Biochemist: The target is a colicin immunity domain-containing protein from an unclassified Moraxella: MTTLLKLASDFHQGKYQAEEFMMKYLEAWRTPRKETVTDEQATAGWHIFSACDRFAPDLGLDGIDDDPDININETQFRKEVEQILKSVGLIRP

The starting nanobody, numbered sequentially, is: EVQLVESGGGLVQAGESLRLSCAASGSISDLFIGGWYRQPPGKQREGVAAISPAGRPRYAESVKGRFAISKANAKNTVYLQMNSLRPEDTAVYYCKVRYYGRDYWGQGTQVTVSS

Folding the sequences together gives this model.
Amino acid sequence: MTTLLKLASDFHQGKYQAEEFMMKYLEAWRTPRKETVTDEQATAGWHIFSACDRFAPDLGLDGIDDDPDININETQFRKEVEQILKSVGLIRP
Amino acid sequence: EVQLVESGGGLVQAGESLRLSCAASGSISDLFIGGWYRQPPGKQREGVAAISPAGRPRYAESVKGRFAISKANAKNTVYLQMNSLRPEDTAVYYCKVRYYGRDYWGQGTQVTVSS
Repeated sequence: MTTLLKLASDFHQGKYQAEEFMMKYLEAWRTPRKETVTDEQATAGWHIFSACDRFAPDLGLDGIDDDPDININETQFRKEVEQILKSVGLIRP
Repeated sequence: EVQLVESGGGLVQAGESLRLSCAASGSISDLFIGGWYRQPPGKQREGVAAISPAGRPRYAESVKGRFAISKANAKNTVYLQMNSLRPEDTAVYYCKVRYYGRDYWGQGTQVTVSS
């Protein structure tokens, strides 16, 4: 399990609030690591990064885009992270 | 502790452009959500544009295609390029930065668009 996927697994297990996890993940994303990463793990890591960057915890969406391809709320954020973890076998389907 | 310094407001004629700047300083990295809000005369404050930590922009429908938000991470600065300005864009414009669950607001800069 990569460092990034460990953070996401911990979030799924309730270790972090959603915005806290988002920030920890984004910080970890830009930090170089000496880890062996499979193509599947790298793809999952990128999808979680995309979900983190689309998570809009504060905007209220007052006339700003509500398209889920552009931004997502906490419920959708948690759902996307869960689906990605399932896709790499870190939690059961 | 984060401080915001806004600049670039002013009086312009319809069809002209302005560029607003918001420089963030203090205990902050470039992993922040940036945003611009505006309060037209006699109306409630409304969202204009936002930019994600990785630089992905979002816009209110009323400004799509005319305004562009951007972020200079090396300077912790958020920009709003406002093109094709209309009288209805007249407002006090506020920068907002969200960082680790805390919102920081600028004091606002006036933009006035005359016919």

Structural biologist: Every structure and outcome here is computed, so the effects are plausible but untested.

Biochemist: The first swap is L31D, in CDR1, where the leucine rests against the target's L26, E27 and R30. What happens?

Structural biologist: It is expected to reduce affinity sharply. The aspartate forms a salt bridge with target R30 but loses L26 and E27. The bridge probably cannot repay the lost packing, and E27 may repel the new charge.

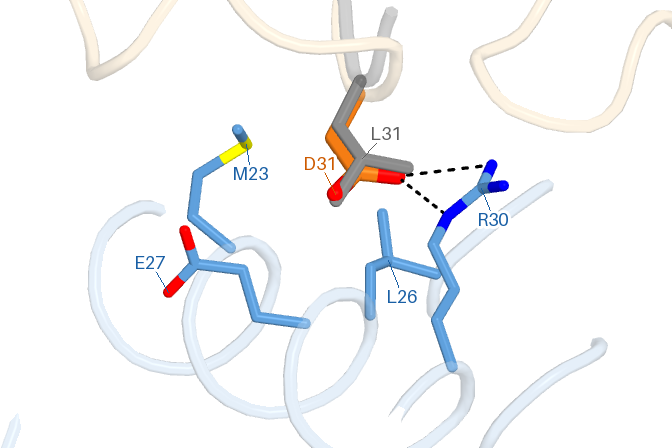
L31D beside target M23, L26, E27 and R30, with the old side chain gray, the new one orange and the target blue. These views use one predicted model apiece and draw its polar contacts as dashes; the text counts only contacts that most of the models share.

Biochemist: What about L31H with S52T? That replaces the same leucine and a CDR2 serine hydrogen-bonded to target D53.

Structural biologist: Expect the pair to reduce affinity greatly. The model finds no reliable binding arrangement. Histidine may fit the leucine's spot poorly, but either swap could be responsible.

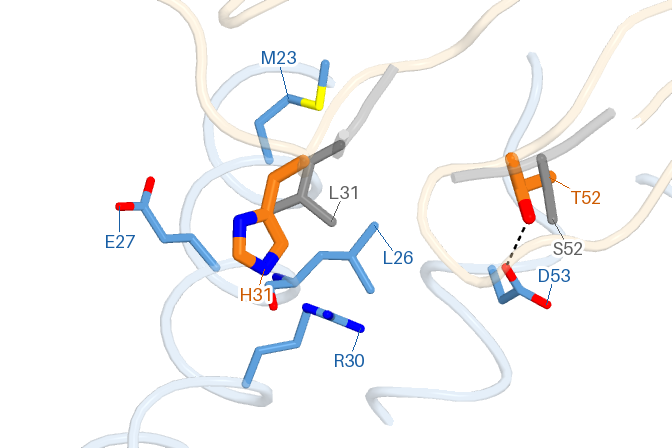
L31H and S52T near target L26, E27, R30 and D53.

Biochemist: Next come S29D, P53D, K96N and R98L. Binder P53 touches target L26, and R98 pairs with target E19. Binder S29 only grazes target R30, as K96 does target D58 and L59.

Structural biologist: A large reduction in affinity is expected, with no dependable pose. Adding acids and removing bases plausibly suits this acidic site badly, though no single swap can be blamed.

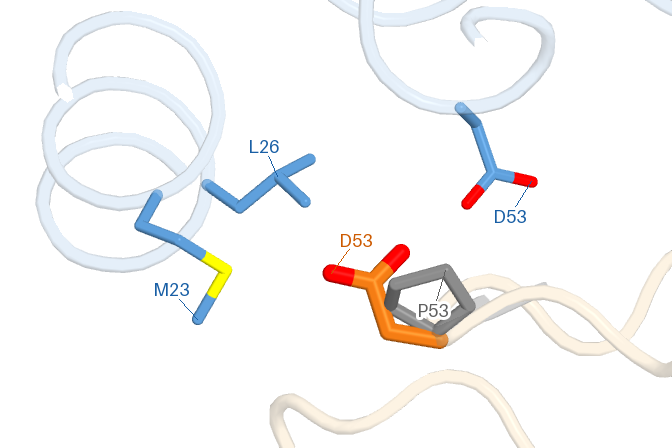
P53D overlaid on the earlier pose, near target M23, L26 and D53.

Biochemist: Suppose R98L, at that CDR3 salt bridge, comes with I33N, where the CDR1 isoleucine touches target P57?

Structural biologist: Together they are expected to enhance affinity, giving a new incumbent. N33 meets target L59, and L98 meets target A56. Binder L31 adds target M23, and K96 hydrogen-bonds to the backbone of target D58, while binder K64 and Y100 lose their bonds to target D65 and E27. A better fit against the target's loop may explain it, but the credit stays with the pair.

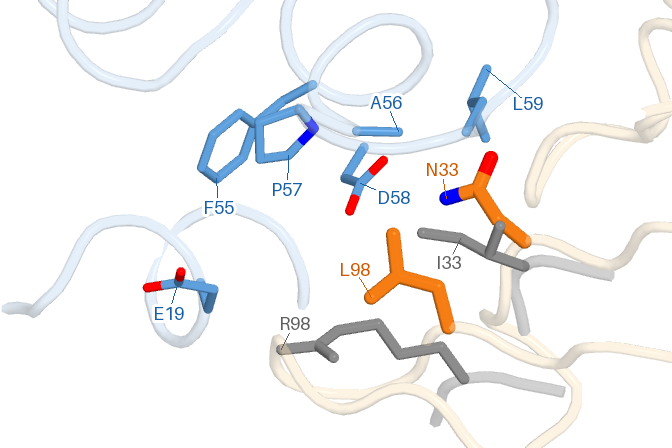
R98L and I33N with target E19, A56, P57, D58 and L59.

Biochemist: On that incumbent, what does Y100G do? This CDR3 tyrosine lies against target M23.

Structural biologist: It is expected to reduce affinity heavily. Glycine hardly reaches M23, and binder L31 loses that methionine too, although binder R56 gains hydrogen bonds to the backbone of target D53 and I70. The ring probably provides important nonpolar cover, and glycine may also loosen the loop.

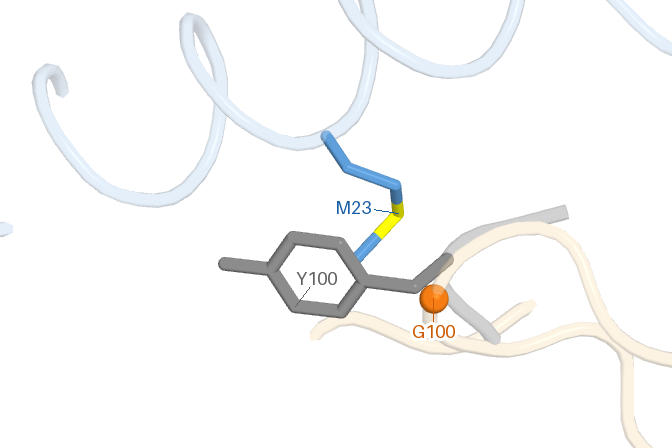
Y100G beside target M23, with the old binder overlaid on the new pose.

Biochemist: And P53N with R58I, both in CDR2? The proline touches target L26, while the arginine contacts target I70 and hydrogen-bonds to its backbone.

Structural biologist: The expected effect is to reduce affinity steeply. Binder N53 keeps L26 and makes a backbone hydrogen bond to target D53, and I58 nestles against target L61, I64 and I70. Those contacts look reasonable, so the cost may lie in losing proline's rigidity or arginine's charge and hydrogen bonding.

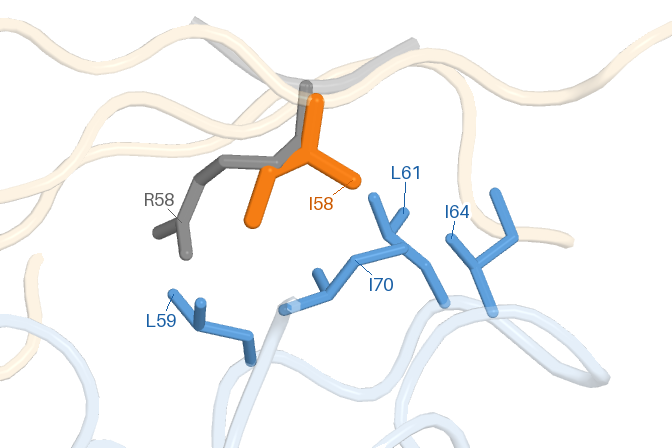
R58I among target L59, L61, I64 and I70.

Biochemist: Then A54I. This CDR2 alanine touches target F49 and makes a backbone hydrogen bond to target D53.

Structural biologist: This swap is expected to enhance affinity and joins the incumbent. Isoleucine packs against target L26, F49 and D53, probably filling nonpolar space that alanine leaves open. The pose shifts, bringing binder N33, Y37 and P53 onto target P57, D62 and M22, respectively. Binder L31, S52 and R58 give up target M23, D53 and I70, respectively.

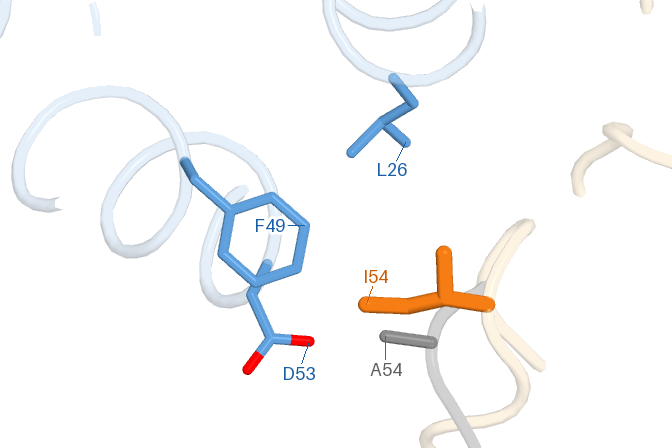
A54I with target L26, F49 and D53.

Biochemist: How about R58L with Y100D? Binder R58 now lies along the target's long loop, salt-bridging D62 and hydrogen-bonding to the I64 backbone. Binder Y100 touches target E20 and M23, with a backbone hydrogen bond to E19.

Structural biologist: They are expected to reduce affinity severely, and no convincing pose emerges. Leucine cannot supply arginine's polar bonds, and aspartate would bring negative charge near the target's glutamates. Either could matter.

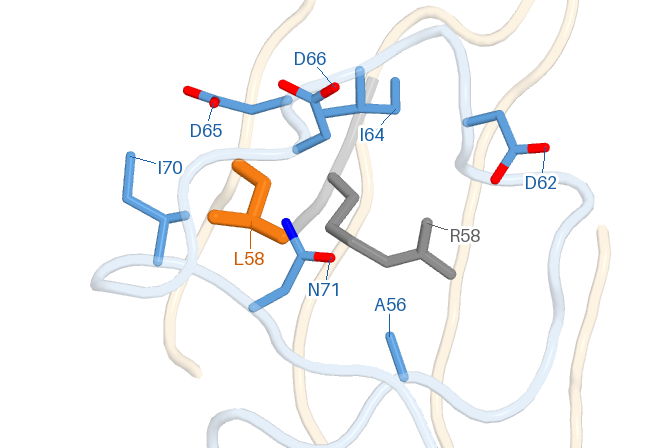
R58L near target A56, D62, I64, D66 and N71.

Biochemist: The next round combines D30I, L31I, N33L and P57A. Binder D30 pairs with target R30, L31 touches target L26, E27 and R30, and N33 touches target P57. The binder's own P57 just brushes target D66.

Structural biologist: Expect this set to reduce affinity substantially. I30 hardly reaches R30, I31 contacts target M23 instead, L33 keeps target P57, and A57 has no stable partner. The pose moves, and framework Y37 and G47 lose target D62. Disrupting CDR1's hold around R30 is a plausible cause, but it isn't isolated.

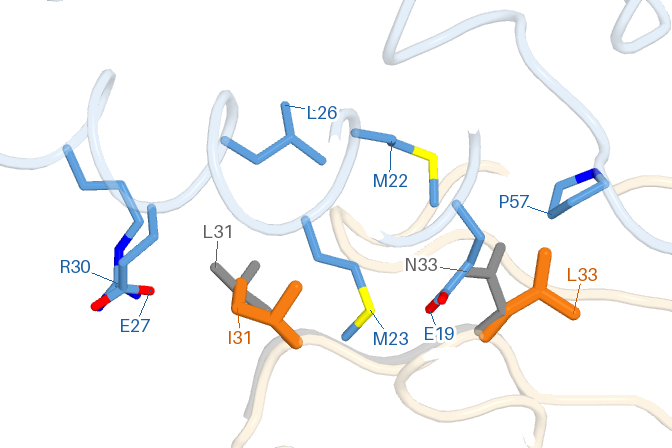
L31I and N33L near target M23, L26, E27, R30 and P57.

Biochemist: What of D30T, L31A, F32D and P53T? Besides those same D30 and L31 contacts, binder F32 skims target M23, and P53 sits against target M22, M23 and L26.

Structural biologist: Again the swaps are expected to reduce affinity greatly, with no trustworthy pose. They remove a salt-bridge partner and much nonpolar surface facing the helix, probably too much at once.

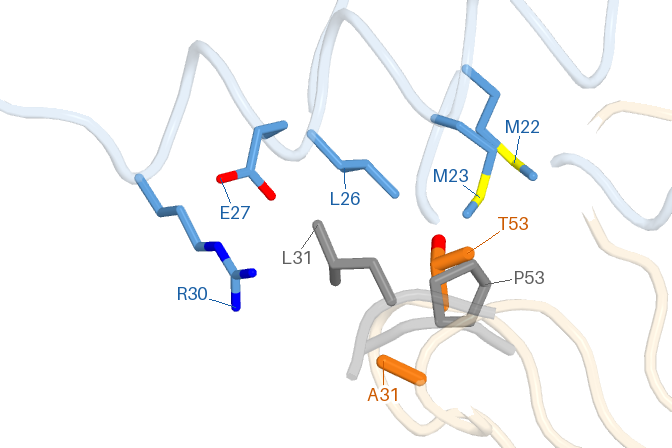
P53T and L31A overlaid on the earlier pose, near target M22, M23, L26, E27 and R30.

Biochemist: And D103T alone, at a CDR3 position with no lasting target contact?

Structural biologist: It is expected to leave affinity about unchanged, so the incumbent stays. Threonine finds no partner either, which fits. Elsewhere, binder Y59 and K64 gain target D66, K64 pairs with target D67, and binder R58 loses target L59, with no evident net effect.

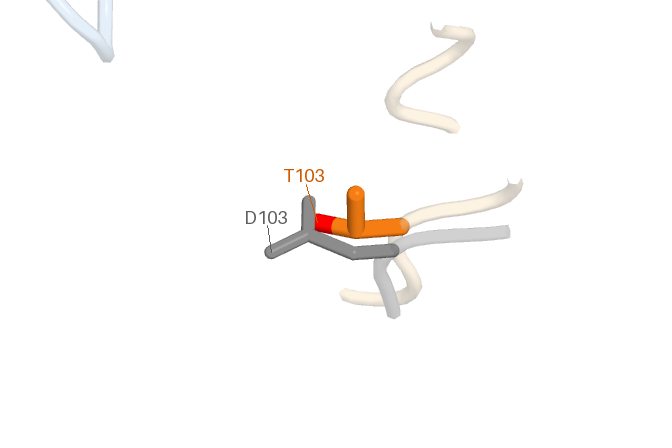
D103T, with no target residue close enough to draw.

Biochemist: Now D103T comes with S29T, S52G and R102T. None of these binder residues holds the target steadily in the incumbent.

Structural biologist: The combination is expected to enhance affinity, and all of it is carried forward. T29 lightly touches target E27 and R30, while the others still make no stable contact. Binder I54 loses target L26, and R56 loses a hydrogen bond to target N71. The contacts don't explain the gain, though a change in loop shape might.

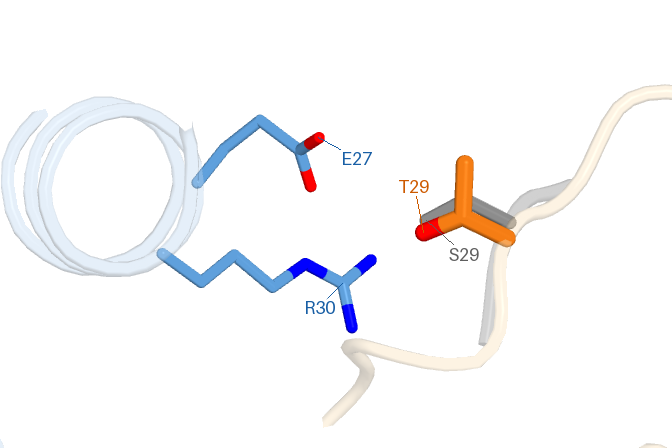
S29T beside target E27 and R30.

Biochemist: What does Y99E do? That is another CDR3 tyrosine against target M23.

Structural biologist: It is expected to reduce affinity by a wide margin. Glutamate still touches M23, but binder P53 no longer does. An acid is probably a poor substitute for a ring over methionine, especially with target E19 nearby.

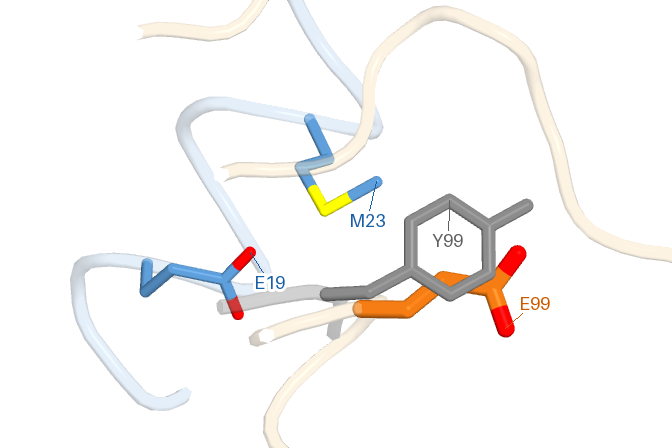
Y99E with target E19 and M23.

Biochemist: And N33F with Y100L? Binder N33 touches target P57. Y100 covers target M23 and K24, with its backbone bonded to E19.

Structural biologist: They are expected to reduce affinity considerably. F33 touches target M22 and P57, and binder R56 regains target N71. But L100 retains only M23, which binder P53 loses. Leucine may be an inadequate replacement for the ring, or phenylalanine may crowd the interface.

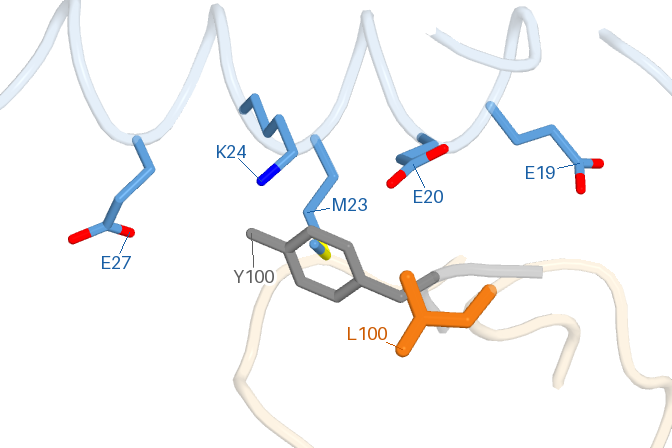
Y100L near target E19, M23, K24 and E27.

Biochemist: Take T29L, D30S, F32Y and Y59F. Binder D30 has its bridge to target R30. The others make glancing contacts: T29 with target E27 and R30, F32 with M23, and Y59 with I64, D65 and D66.

Structural biologist: The set is expected to reduce affinity drastically, leaving the pose uncertain. Losing the bridge is one possible cause, though the other swaps could disturb the loops.

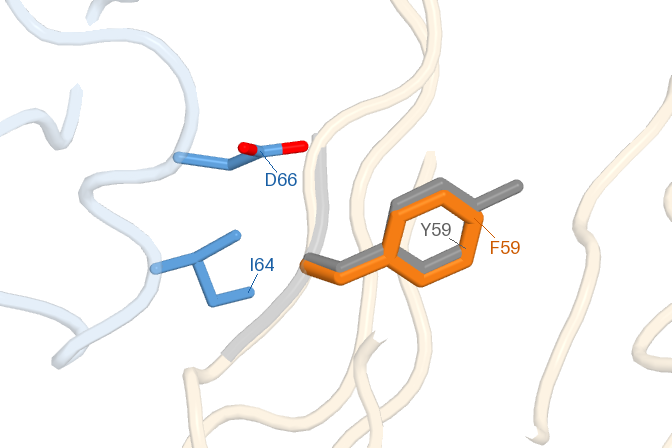
Y59F overlaid on the earlier pose, beside target I64 and D66.

Biochemist: What about R56V with Y59R? Binder R56 salt-bridges target D53 and hydrogen-bonds to its backbone, while Y59 has those faint loop contacts.

Structural biologist: Expect them to reduce affinity strongly. V56 scarcely reaches D53, and R59 only skirts target L61, D62 and I64. The new arginine apparently cannot replace the old one, suggesting that placement matters beyond net charge.

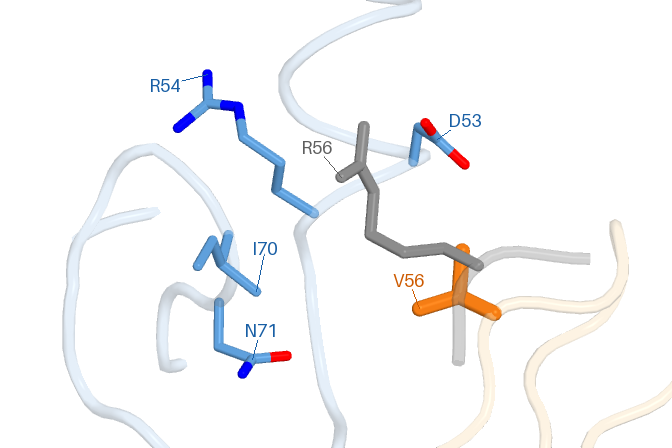
R56V near target D53, R54, I70 and N71.

Biochemist: And R56V with L31A, changing both that arginine and the leucine on target L26, E27 and R30?

Structural biologist: This too is expected to reduce affinity greatly, and the model cannot settle on a pose. Shortening both side chains probably weakens separate anchors together.

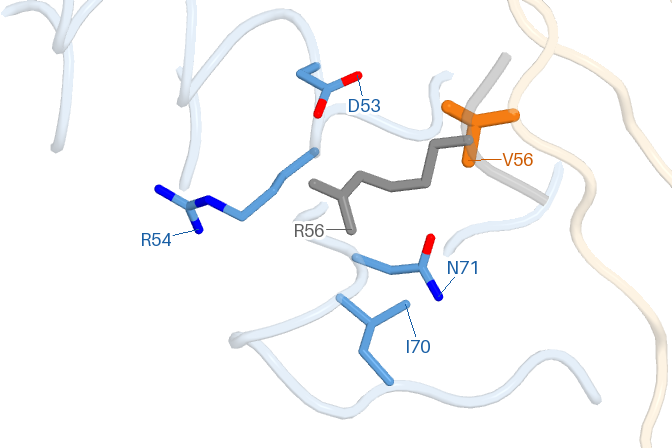
R56V with target D53, R54, I70 and N71.

Biochemist: Then L31T, F32I, P53R and R56F. Binder L31, F32 and P53 face the target helix carrying M23 and L26, and R56 holds target D53.

Structural biologist: They are expected to reduce affinity sharply, with no credible pose. Polar side chains would face nonpolar surface and a phenyl ring would face an acid, a likely mismatch, though individual effects are unresolved.

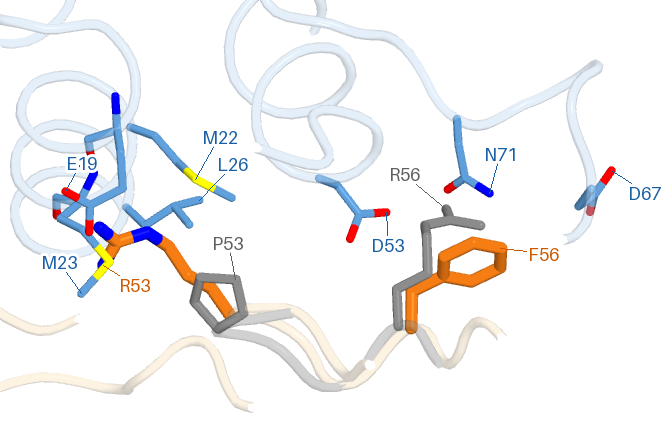
P53R and R56F overlaid on the earlier pose, near target M22, M23, L26 and D53.

Biochemist: Which design comes out best overall?

Structural biologist: The incumbent carrying S29T, I33N, S52G, A54I, R98L, R102T and D103T. Its interface is confidently modelled, and its predicted affinity is far above the start's: EVQLVESGGGLVQAGESLRLSCAASGSITDLFNGGWYRQPPGKQREGVAAIGPIGRPRYAESVKGRFAISKANAKNTVYLQMNSLRPEDTAVYYCKVLYYGTTYWGQGTQVTVSS

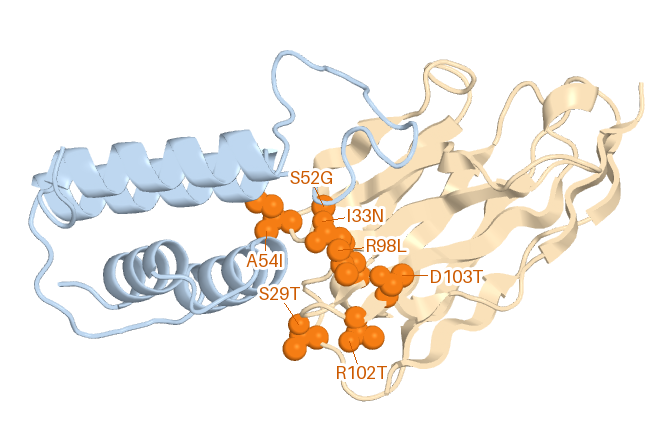
The final complex, target pale blue and binder pale orange, with changed side chains as orange spheres.

Biochemist: So what does this target want from a binder?

Structural biologist: The predictions favor nonpolar cover for the target's M22, M23 and L26 patch, supplied by binder L31, P53, Y99 and Y100, plus isoleucine at binder 54 against target F49. Single swaps directly support leucine at 31, isoleucine at 54 and the tyrosines. Binder N33 and L98, favored as a pair, meet target P57.

Around that core, the predictions favor well-placed charges: binder D30 with target R30, R56 with D53, R58 with D62, K64 with D66, and K96 with D58, although none is tested alone. Backbone hydrogen bonds tie binder Y100 and G101 to target E19, and G47 to target D62. The predictions argue against acids at binder 31 or 99, removing the ring at 100 and, less directly, replacing P53 or the arginines at 56 and 58.